Side-chain replacements in a minibinder for a MerR-type domain protein

The target is a protein from the archaeal group Candidatus Pacearchaeota, annotated as containing a MerR-type helix-turn-helix domain. The sequence used here may be only one domain of it.

Target sequence: MKERGHILEILKNAKVALEQNDSYELKKLSNMTIHTASISKDVDSISVAVTIYALSKIIEKDQYKNKKEWPDFIKNAKIFLEKAIANLEKDDVELFRRELTKIRNQVNSLSGDIKTFFEEVFRKAMLNKAKMMYEHGISAEETASVLGISQWELIDYFGKAGSVTKYDKTTEIEARVKYARKIFS

The site is largely helical. It includes a nonpolar stretch around target Ile34, Ile46, Val50 and Tyr53, another around Phe117, Phe118 and Val121, and basic residues such as Lys27, Lys57, Lys61 and Arg104. The binder has 69 residues in three helices.

Starting binder sequence: QSKEERLEELVFRLAEIIFENEDKFSEYSINAAQLGIQLAIDALENGDDEEDFEFLIQLLEYFISKYSQ

Here is the predicted structure of the unmutated complex.
Amino acid sequence: MKERGHILEILKNAKVALEQNDSYELKKLSNMTIHTASISKDVDSISVAVTIYALSKIIEKDQYKNKKEWPDFIKNAKIFLEKAIANLEKDDVELFRRELTKIRNQVNSLSGDIKTFFEEVFRKAMLNKAKMMYEHGISAEETASVLGISQWELIDYFGKAGSVTKYDKTTEIEARVKYARKIFS
Amino acid sequence: QSKEERLEELVFRLAEIIFENEDKFSEYSINAAQLGIQLAIDALENGDDEEDFEFLIQLLEYFISKYSQ
């Protein structure tokens, strides 16, 4: 792991901030980590940044502290963070990554149903794809078919999204099909 | 382009990358990116502050950059 020393320093400071319920320090640490990730493009730096930021947002908001699950969440988050640090000190990257995944799973368990969340993102992604297909000259009928929705649902989307300009059919049929399959798959 | 519009665009782009390449990424990588998307949508719905939008834009840009290769 290229950024091991820096990640260790960030995680040790995050452990102290978590023990102190310091959401502001956790957010500061996440900003420092995202800056490092921008330079290295390292997946572990990005993963640490999002994990620390999520903890900062959970601690910031009073609504989570009133939940029945809160004592276990805080206890487990501290334990998993300690284990992540210990495993990374031993250079056990796979066990380190497993502990980070456990922290993120604790956040998901506390903050909401990830399935419902993905359904909303998928719906918005499909609607954005419909707009892009129109901008590339793909018909409403083809767009609805590729996305697996009715033409009525598609027309309703365009009515709410404002004006969408249909592009000229100068696009070759093969290019249009290839583009649509790229979006759908 | 407003930061809200930019963040929304990045959510869609990252979601596409994950859906197109789900079987090519580890659970670790997918789990991290999924949480990033969740946080971004929460910020869009709750109207979080400018600093939150700036962080999330940077975060999603880096996920997209890393996972598009």

All structures and binding outcomes described here come from a prediction model, not from measurement. Each round makes one or two replacements in the running best, initially the starting binder, and only variants that improve on it are carried forward.

The first round makes p.Asp52Leu and p.Leu59Tyr, both in helix 3. Versus the running best, the variant is predicted to bind far worse. Binder Asp52 forms salt bridges with target Lys27 and Lys57 and a hydrogen bond to Tyr53, while binder Leu59 rests on target Ile34 and Val50. The variant cannot be placed reliably, so its contacts are unknown. Lost charge pairing, crowding by the tyrosine, or both could be responsible.

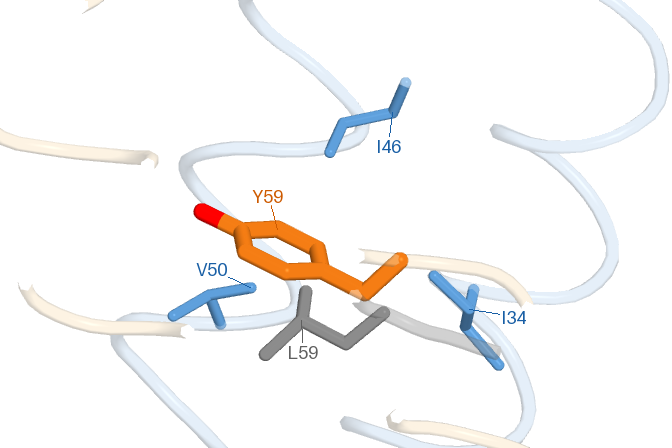
The site of p.Leu59Tyr near target Ile34, Ile46 and Val50, with old side chains in gray, new ones in orange and target residues in blue. Only one of the repeated predictions is pictured each time, with dashes for its possible hydrogen bonds; the text counts only contacts that most of the models share.

If p.Gln38Met and p.Asn46Glu are made in helix 2, as in round 2, binding is predicted to improve. Binder Gln38 hydrogen-bonds to target Ser111 and touches Phe117; methionine gives up the bond and lies against both. Binder Asn46 only grazes target Lys61, whereas glutamate forms a salt bridge with it. A nonpolar chain beside an aromatic ring and an acid beside a lysine are both plausible gains, though their shares cannot be separated. The pair enters the running best.

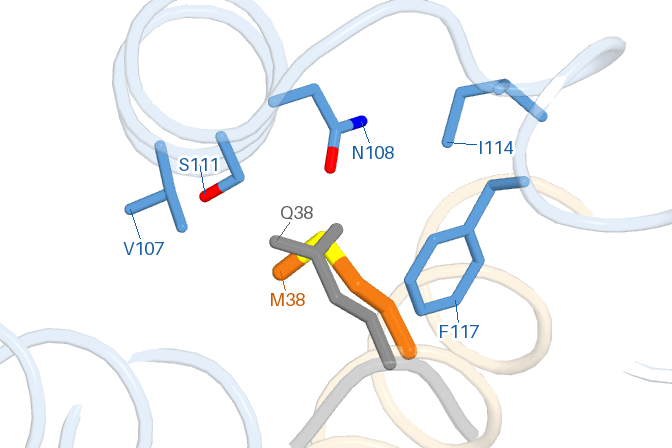
Replacement p.Gln38Met among target Asn108, Ser111, Ile114 and Phe117.

In round 3, p.Ile41Phe in helix 2 yields a binder expected to grip the target about as firmly as the running best. Both side chains meet target Phe117 and Val121, and binder Glu46 loses some contact with target Lys61. The larger ring appears to fit without adding anything useful, so isoleucine stays.

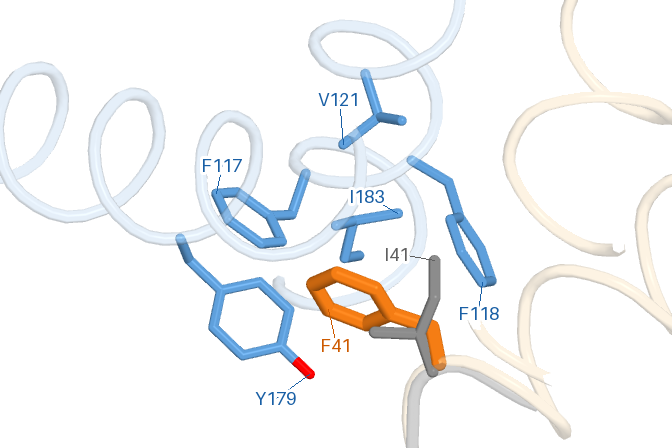
Replacement p.Ile41Phe beside target Phe117, Phe118 and Val121.

Once p.Glu16Leu and p.Leu56His are introduced in round 4, the modelled binder holds the target far more loosely. Position 16, in helix 1, has no stable partner before or after. In helix 3, histidine keeps the contact that Leu56 makes with target Tyr53 and adds a hydrogen bond, but binder Leu39 loses touch with that tyrosine. A polar ring may disturb this nonpolar cluster, although either replacement could be at fault. An added hydrogen bond does not guarantee a gain.

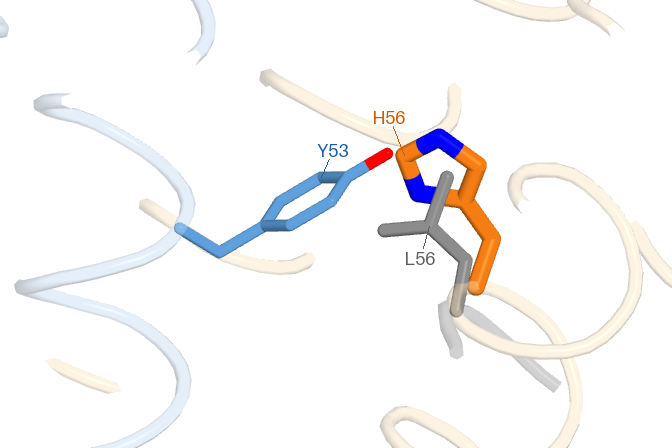
Replacement p.Leu56His next to target Tyr53.

Round 5 tests p.Tyr28Gln in helix 2, which is predicted to leave binding essentially unchanged. Binder Tyr28 hydrogen-bonds to target Asp44, Ser47 and Arg104 and lies against Arg97 and Leu100. Glutamine merely brushes target Glu94, Arg98, Thr101 and Arg104. A new salt bridge from binder Asp49 to target Lys27 may compensate, but the tyrosine seems less essential than its contacts suggest. With no gain, it is retained.

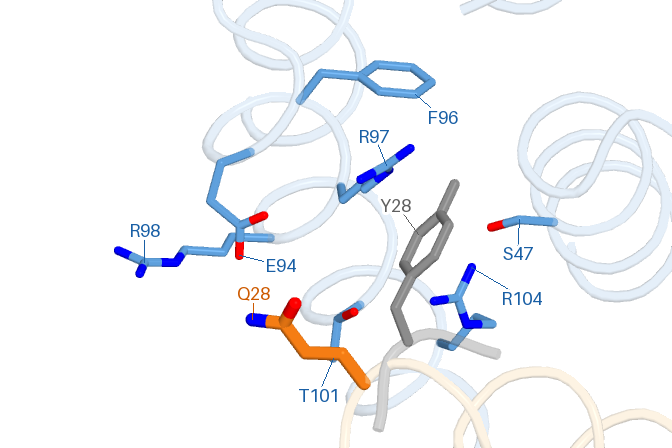
Replacement p.Tyr28Gln near target Ser47, Arg97, Thr101 and Arg104.

Round 6 combines p.Leu59Tyr and p.Tyr62Arg in helix 3. Against the running best, the computed binding is far worse. Tyrosine at 59 keeps the leucine's contacts with target Ile46 and Val50 but loses Ile34. Arginine at 62 touches target Ser38 and Ile46, giving up the old hydrogen bond to the backbone of Lys41, and the whole binder shifts. Both variants containing Tyr59 fare badly, which suggests limited room there, though neither isolates it.

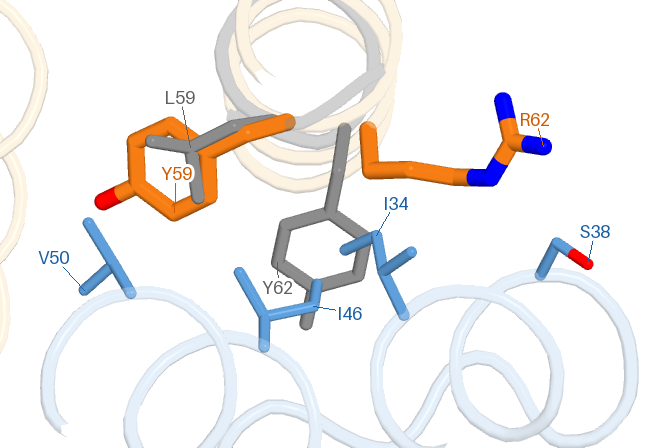
Replacements p.Tyr62Arg and p.Leu59Tyr with target Ile34, Ser38, Ile46 and Val50.

With p.Phe55Gln and p.Leu56Ile in helix 3, the subject of round 7, binding would probably be compromised. Binder Phe55 spreads across target Ser30, Asn31, Ile34 and Tyr53, while glutamine reaches only Tyr53. Isoleucine at 56 touches that tyrosine just as leucine does. Loss of the broad aromatic face is the likelier cause, although isoleucine is also less favorable in a helix.

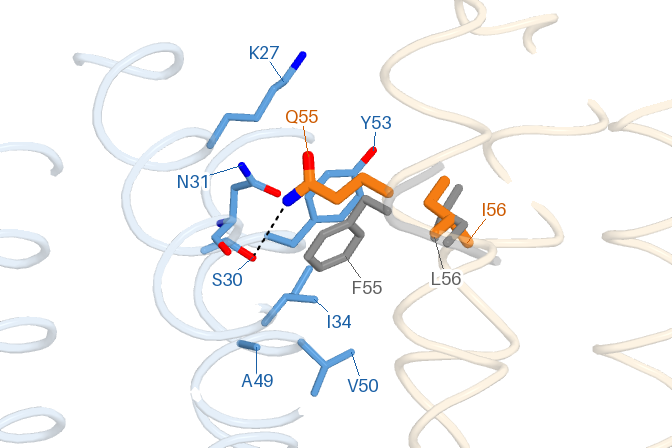
Replacements p.Phe55Gln and p.Leu56Ile with target Ser30, Asn31, Ile34 and Tyr53.

In round 8, p.Glu51Tyr and p.Tyr62Asn in helix 3 yield a binder predicted to grip far less firmly. Binder Glu51 hydrogen-bonds to target Asn31, and binder Tyr62 lies on target Lys41 and Ile46. Neither new residue finds a lasting partner, and the binder changes position. Asparagine may be too short and polar to cover Ile46, but the change at 51 could also contribute.

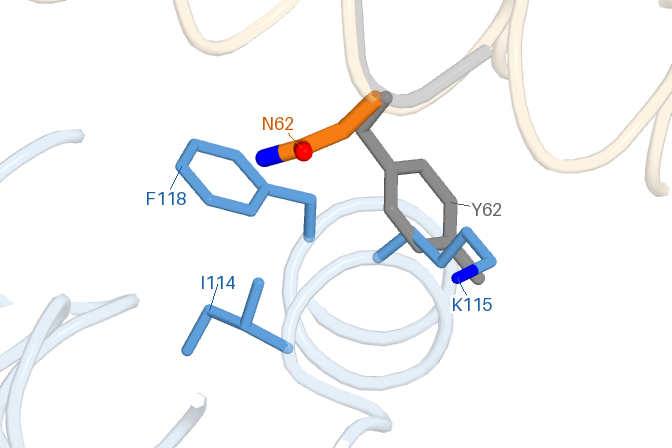
Replacement p.Tyr62Asn, shown with target Ile114, Lys115 and Phe118.

Once p.Asp52His is made on its own in round 9, the binder is expected to bind far more loosely. Histidine still touches target Lys27 and Tyr53, but the salt bridges to Lys27 and Lys57 and the hydrogen bond to Tyr53 disappear. A mostly neutral ring apparently cannot stand in for a carboxylate between these lysines. Losing the aspartate could therefore suffice to explain round 1.

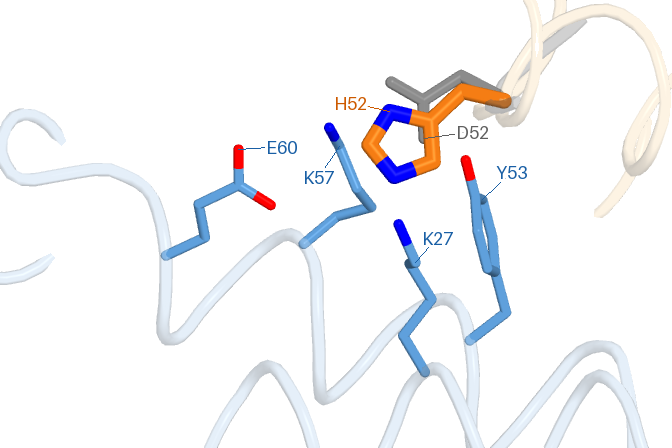
Replacement p.Asp52His among target Lys27, Tyr53, Lys57 and Glu60.

Round 10 brings p.Asp42Gln in helix 2, which is predicted to make a better binder. Binder Asp42 makes only glancing contact with target Lys61, Tyr64 and Phe117. The longer, neutral glutamine hydrogen-bonds to target Tyr64, which seems to outweigh the loss of contact between binder Met38 and target Phe117. The replacement joins the running best.

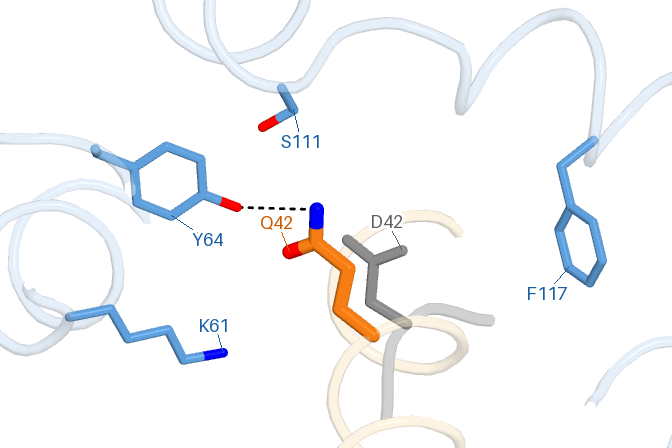
Replacement p.Asp42Gln near target Lys61, Tyr64 and Phe117.

Round 11 pairs p.Tyr28Lys with p.Leu39Ile in helix 2. Versus the running best, predicted binding is far worse. No trustworthy arrangement emerges to compare with the old one, in which binder Tyr28 meets target Asp44, Ser47, Arg97 and Leu100, and binder Leu39 meets target Tyr53 and Ala54. Since glutamine is tolerated at 28, losing the ring is an unlikely explanation by itself. Positive charge near target Arg97 and Arg104, or the branched isoleucine fitting poorly at 39, may be the cause.

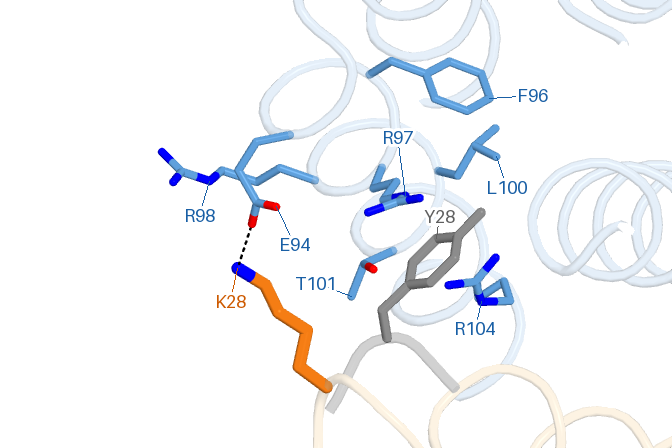
The site of p.Tyr28Lys near target Arg97, Arg98, Leu100 and Arg104.

If p.Gln1Met is made, as in round 12, binding would probably be little affected. This residue sits at the binder's amino terminus, and neither side chain engages the target consistently. Binder Phe12 loses contact with target Val121 at no evident cost. Glutamine remains.

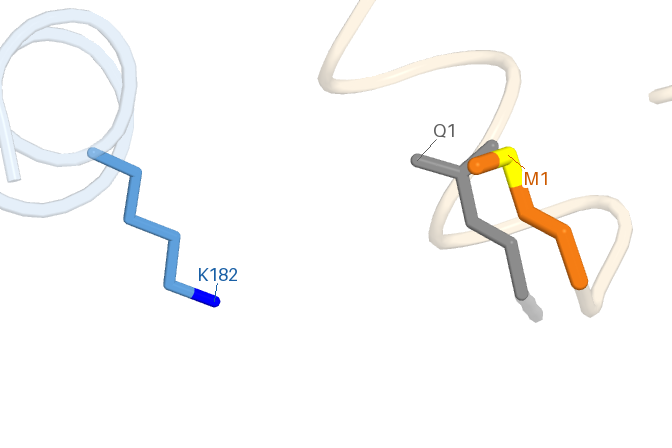
Replacement p.Gln1Met, shown with target Lys182.

In round 13, p.Glu9Met and p.Gly36Asp yield a binder whose modelled grip is far weaker. Binder Glu9, in helix 1, has no regular target partner, and Gly36, in helix 2, lies just within reach of target Val50. The variant has no dependable placement. Aspartate may force bulk and charge into a tight nonpolar space, though the methionine cannot be ruled out.

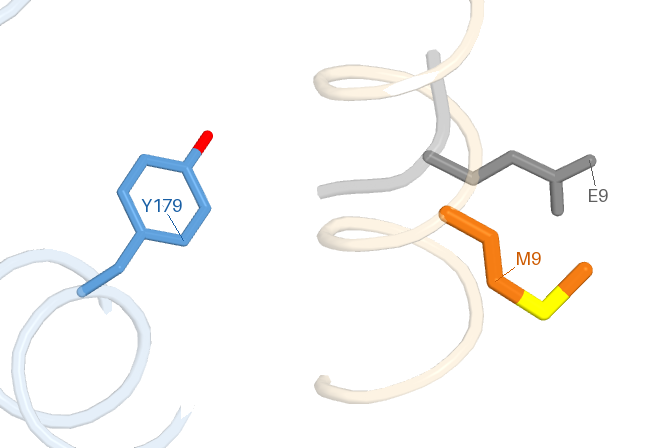
The site of p.Glu9Met, shown with target Tyr179.

Once p.Glu51Phe and p.Phe55Glu are placed in helix 3 in round 14, the binder is predicted to bind far more loosely. The old residues provide a hydrogen bond to target Asn31 and a ring covering target Ser30, Asn31, Ile34, Ala49 and Tyr53. The new contacts are unknown because the model finds no convincing complex. As in round 7, a polar residue at 55 accompanies a loss, and a ring one turn away does not rescue it.

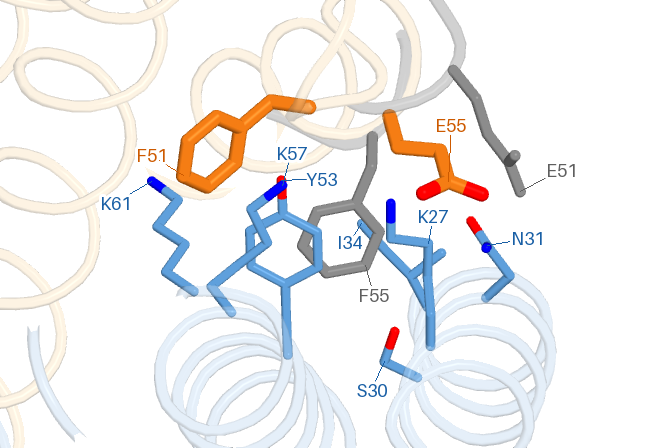
The sites of p.Phe55Glu and p.Glu51Phe near target Lys27, Asn31, Ile34 and Tyr53.

Round 15 makes p.Phe19Ile in helix 1 and p.Tyr62Phe in helix 3, which together are predicted to give a better binder. Isoleucine abandons the contacts of Phe19 with target Phe122 and Met126. Phenylalanine at 62 keeps target Lys41 and Ile46 and adds Ala37, while binder Lys66 takes over the hydrogen bond to the target Lys41 backbone. Considering arginine and asparagine at 62, the ring seems to matter more than the hydroxyl, though neither replacement is tested alone. The bond from binder Glu51 to target Asn31 also goes, so it appears dispensable. Both replacements are carried forward.

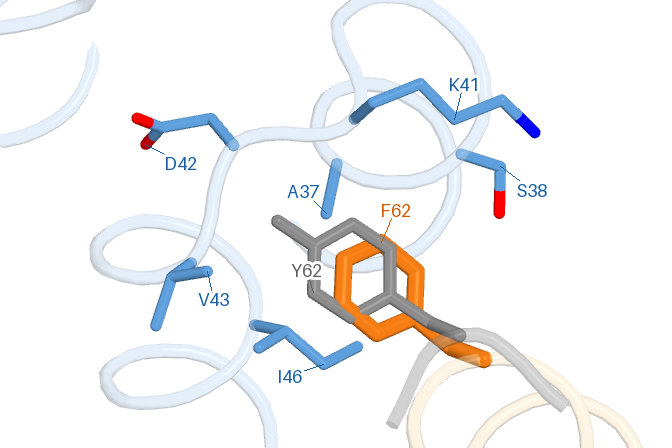
Replacement p.Tyr62Phe beside target Ala37, Lys41 and Ile46.

Round 16 tries p.Asp52Glu. Versus the running best, the variant is expected to bind worse. Glutamate keeps the salt bridges to target Lys27 and Lys57 and, like aspartate, sits near the similarly charged Glu60. However, the hydrogen bond to target Tyr53 is lost, as is a salt bridge between binder Asp48 and target Lys61. The drop is smaller than with histidine, suggesting that charge matters most and that length refines the fit.

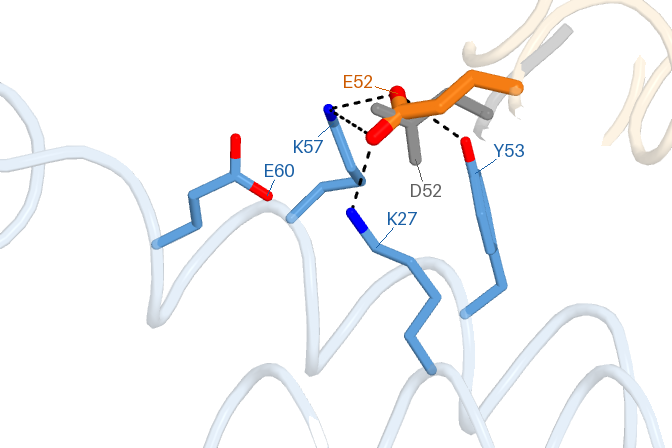
Replacement p.Asp52Glu among target Lys27, Tyr53, Lys57 and Glu60.

With p.Gln34Met in helix 2 and p.Leu60Ala in helix 3, in round 17, binding would probably be severely compromised. Methionine reaches target Ile114 and Phe118, where glutamine has no persistent contact, and position 60 stays clear of the target either way. These local contacts do not explain the result. Elsewhere, binder Phe12, Leu35 and Met38 lose target Arg176, Ala54 and Asn108, respectively, perhaps because shortening Leu60 loosens the binder's own core.

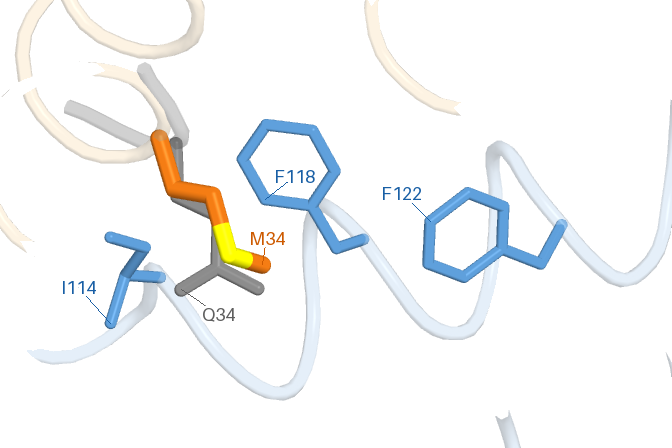
Replacement p.Gln34Met beside target Ile114, Phe118 and Phe122.

The best design overall is that of round 15, carrying p.Phe19Ile, p.Gln38Met, p.Asp42Gln, p.Asn46Glu and p.Tyr62Phe. It is predicted to bind far better than the starting binder, with a confidently modelled interface.

Final binder sequence: QSKEERLEELVFRLAEIIIENEDKFSEYSINAAQLGIMLAIQALEEGDDEEDFEFLIQLLEFFISKYSQ

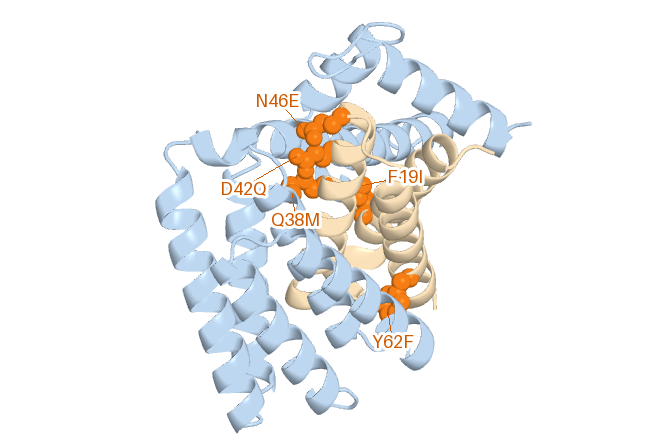
The final complex, with the target in pale blue, the binder in pale orange and side chains that differ from the start as orange spheres.

The predictions favor a binder whose second and third helices present a nonpolar face edged with acids. The clearest preference is for aspartate at binder position 52, meeting target Lys27, Lys57 and Tyr53, with binder Asp48 and Glu46 extending the charge pairing to target Lys61. Glutamine is preferred to aspartate at 42, where it reaches target Tyr64. Mostly on the evidence of paired replacements, the target surface around Ile34, Ile46, Val50 and Tyr53 suits phenylalanine at binder positions 55 and 62 and leucine at 39, 56 and 59. Binder Met38 and either isoleucine or phenylalanine at 41 suit the region around target Ile114 and Phe117. Binder Asn31 and Leu35 engage target Arg104 but are untested, while position 28 accepts tyrosine or glutamine.

The predictions argue most directly against replacing binder Asp52, even with glutamate. Less certainly, they disfavor polar residues at 55, 56 and 62, tyrosine at 59, lysine at 28, aspartate at 36, and trimming Leu60, even though it does not touch the target.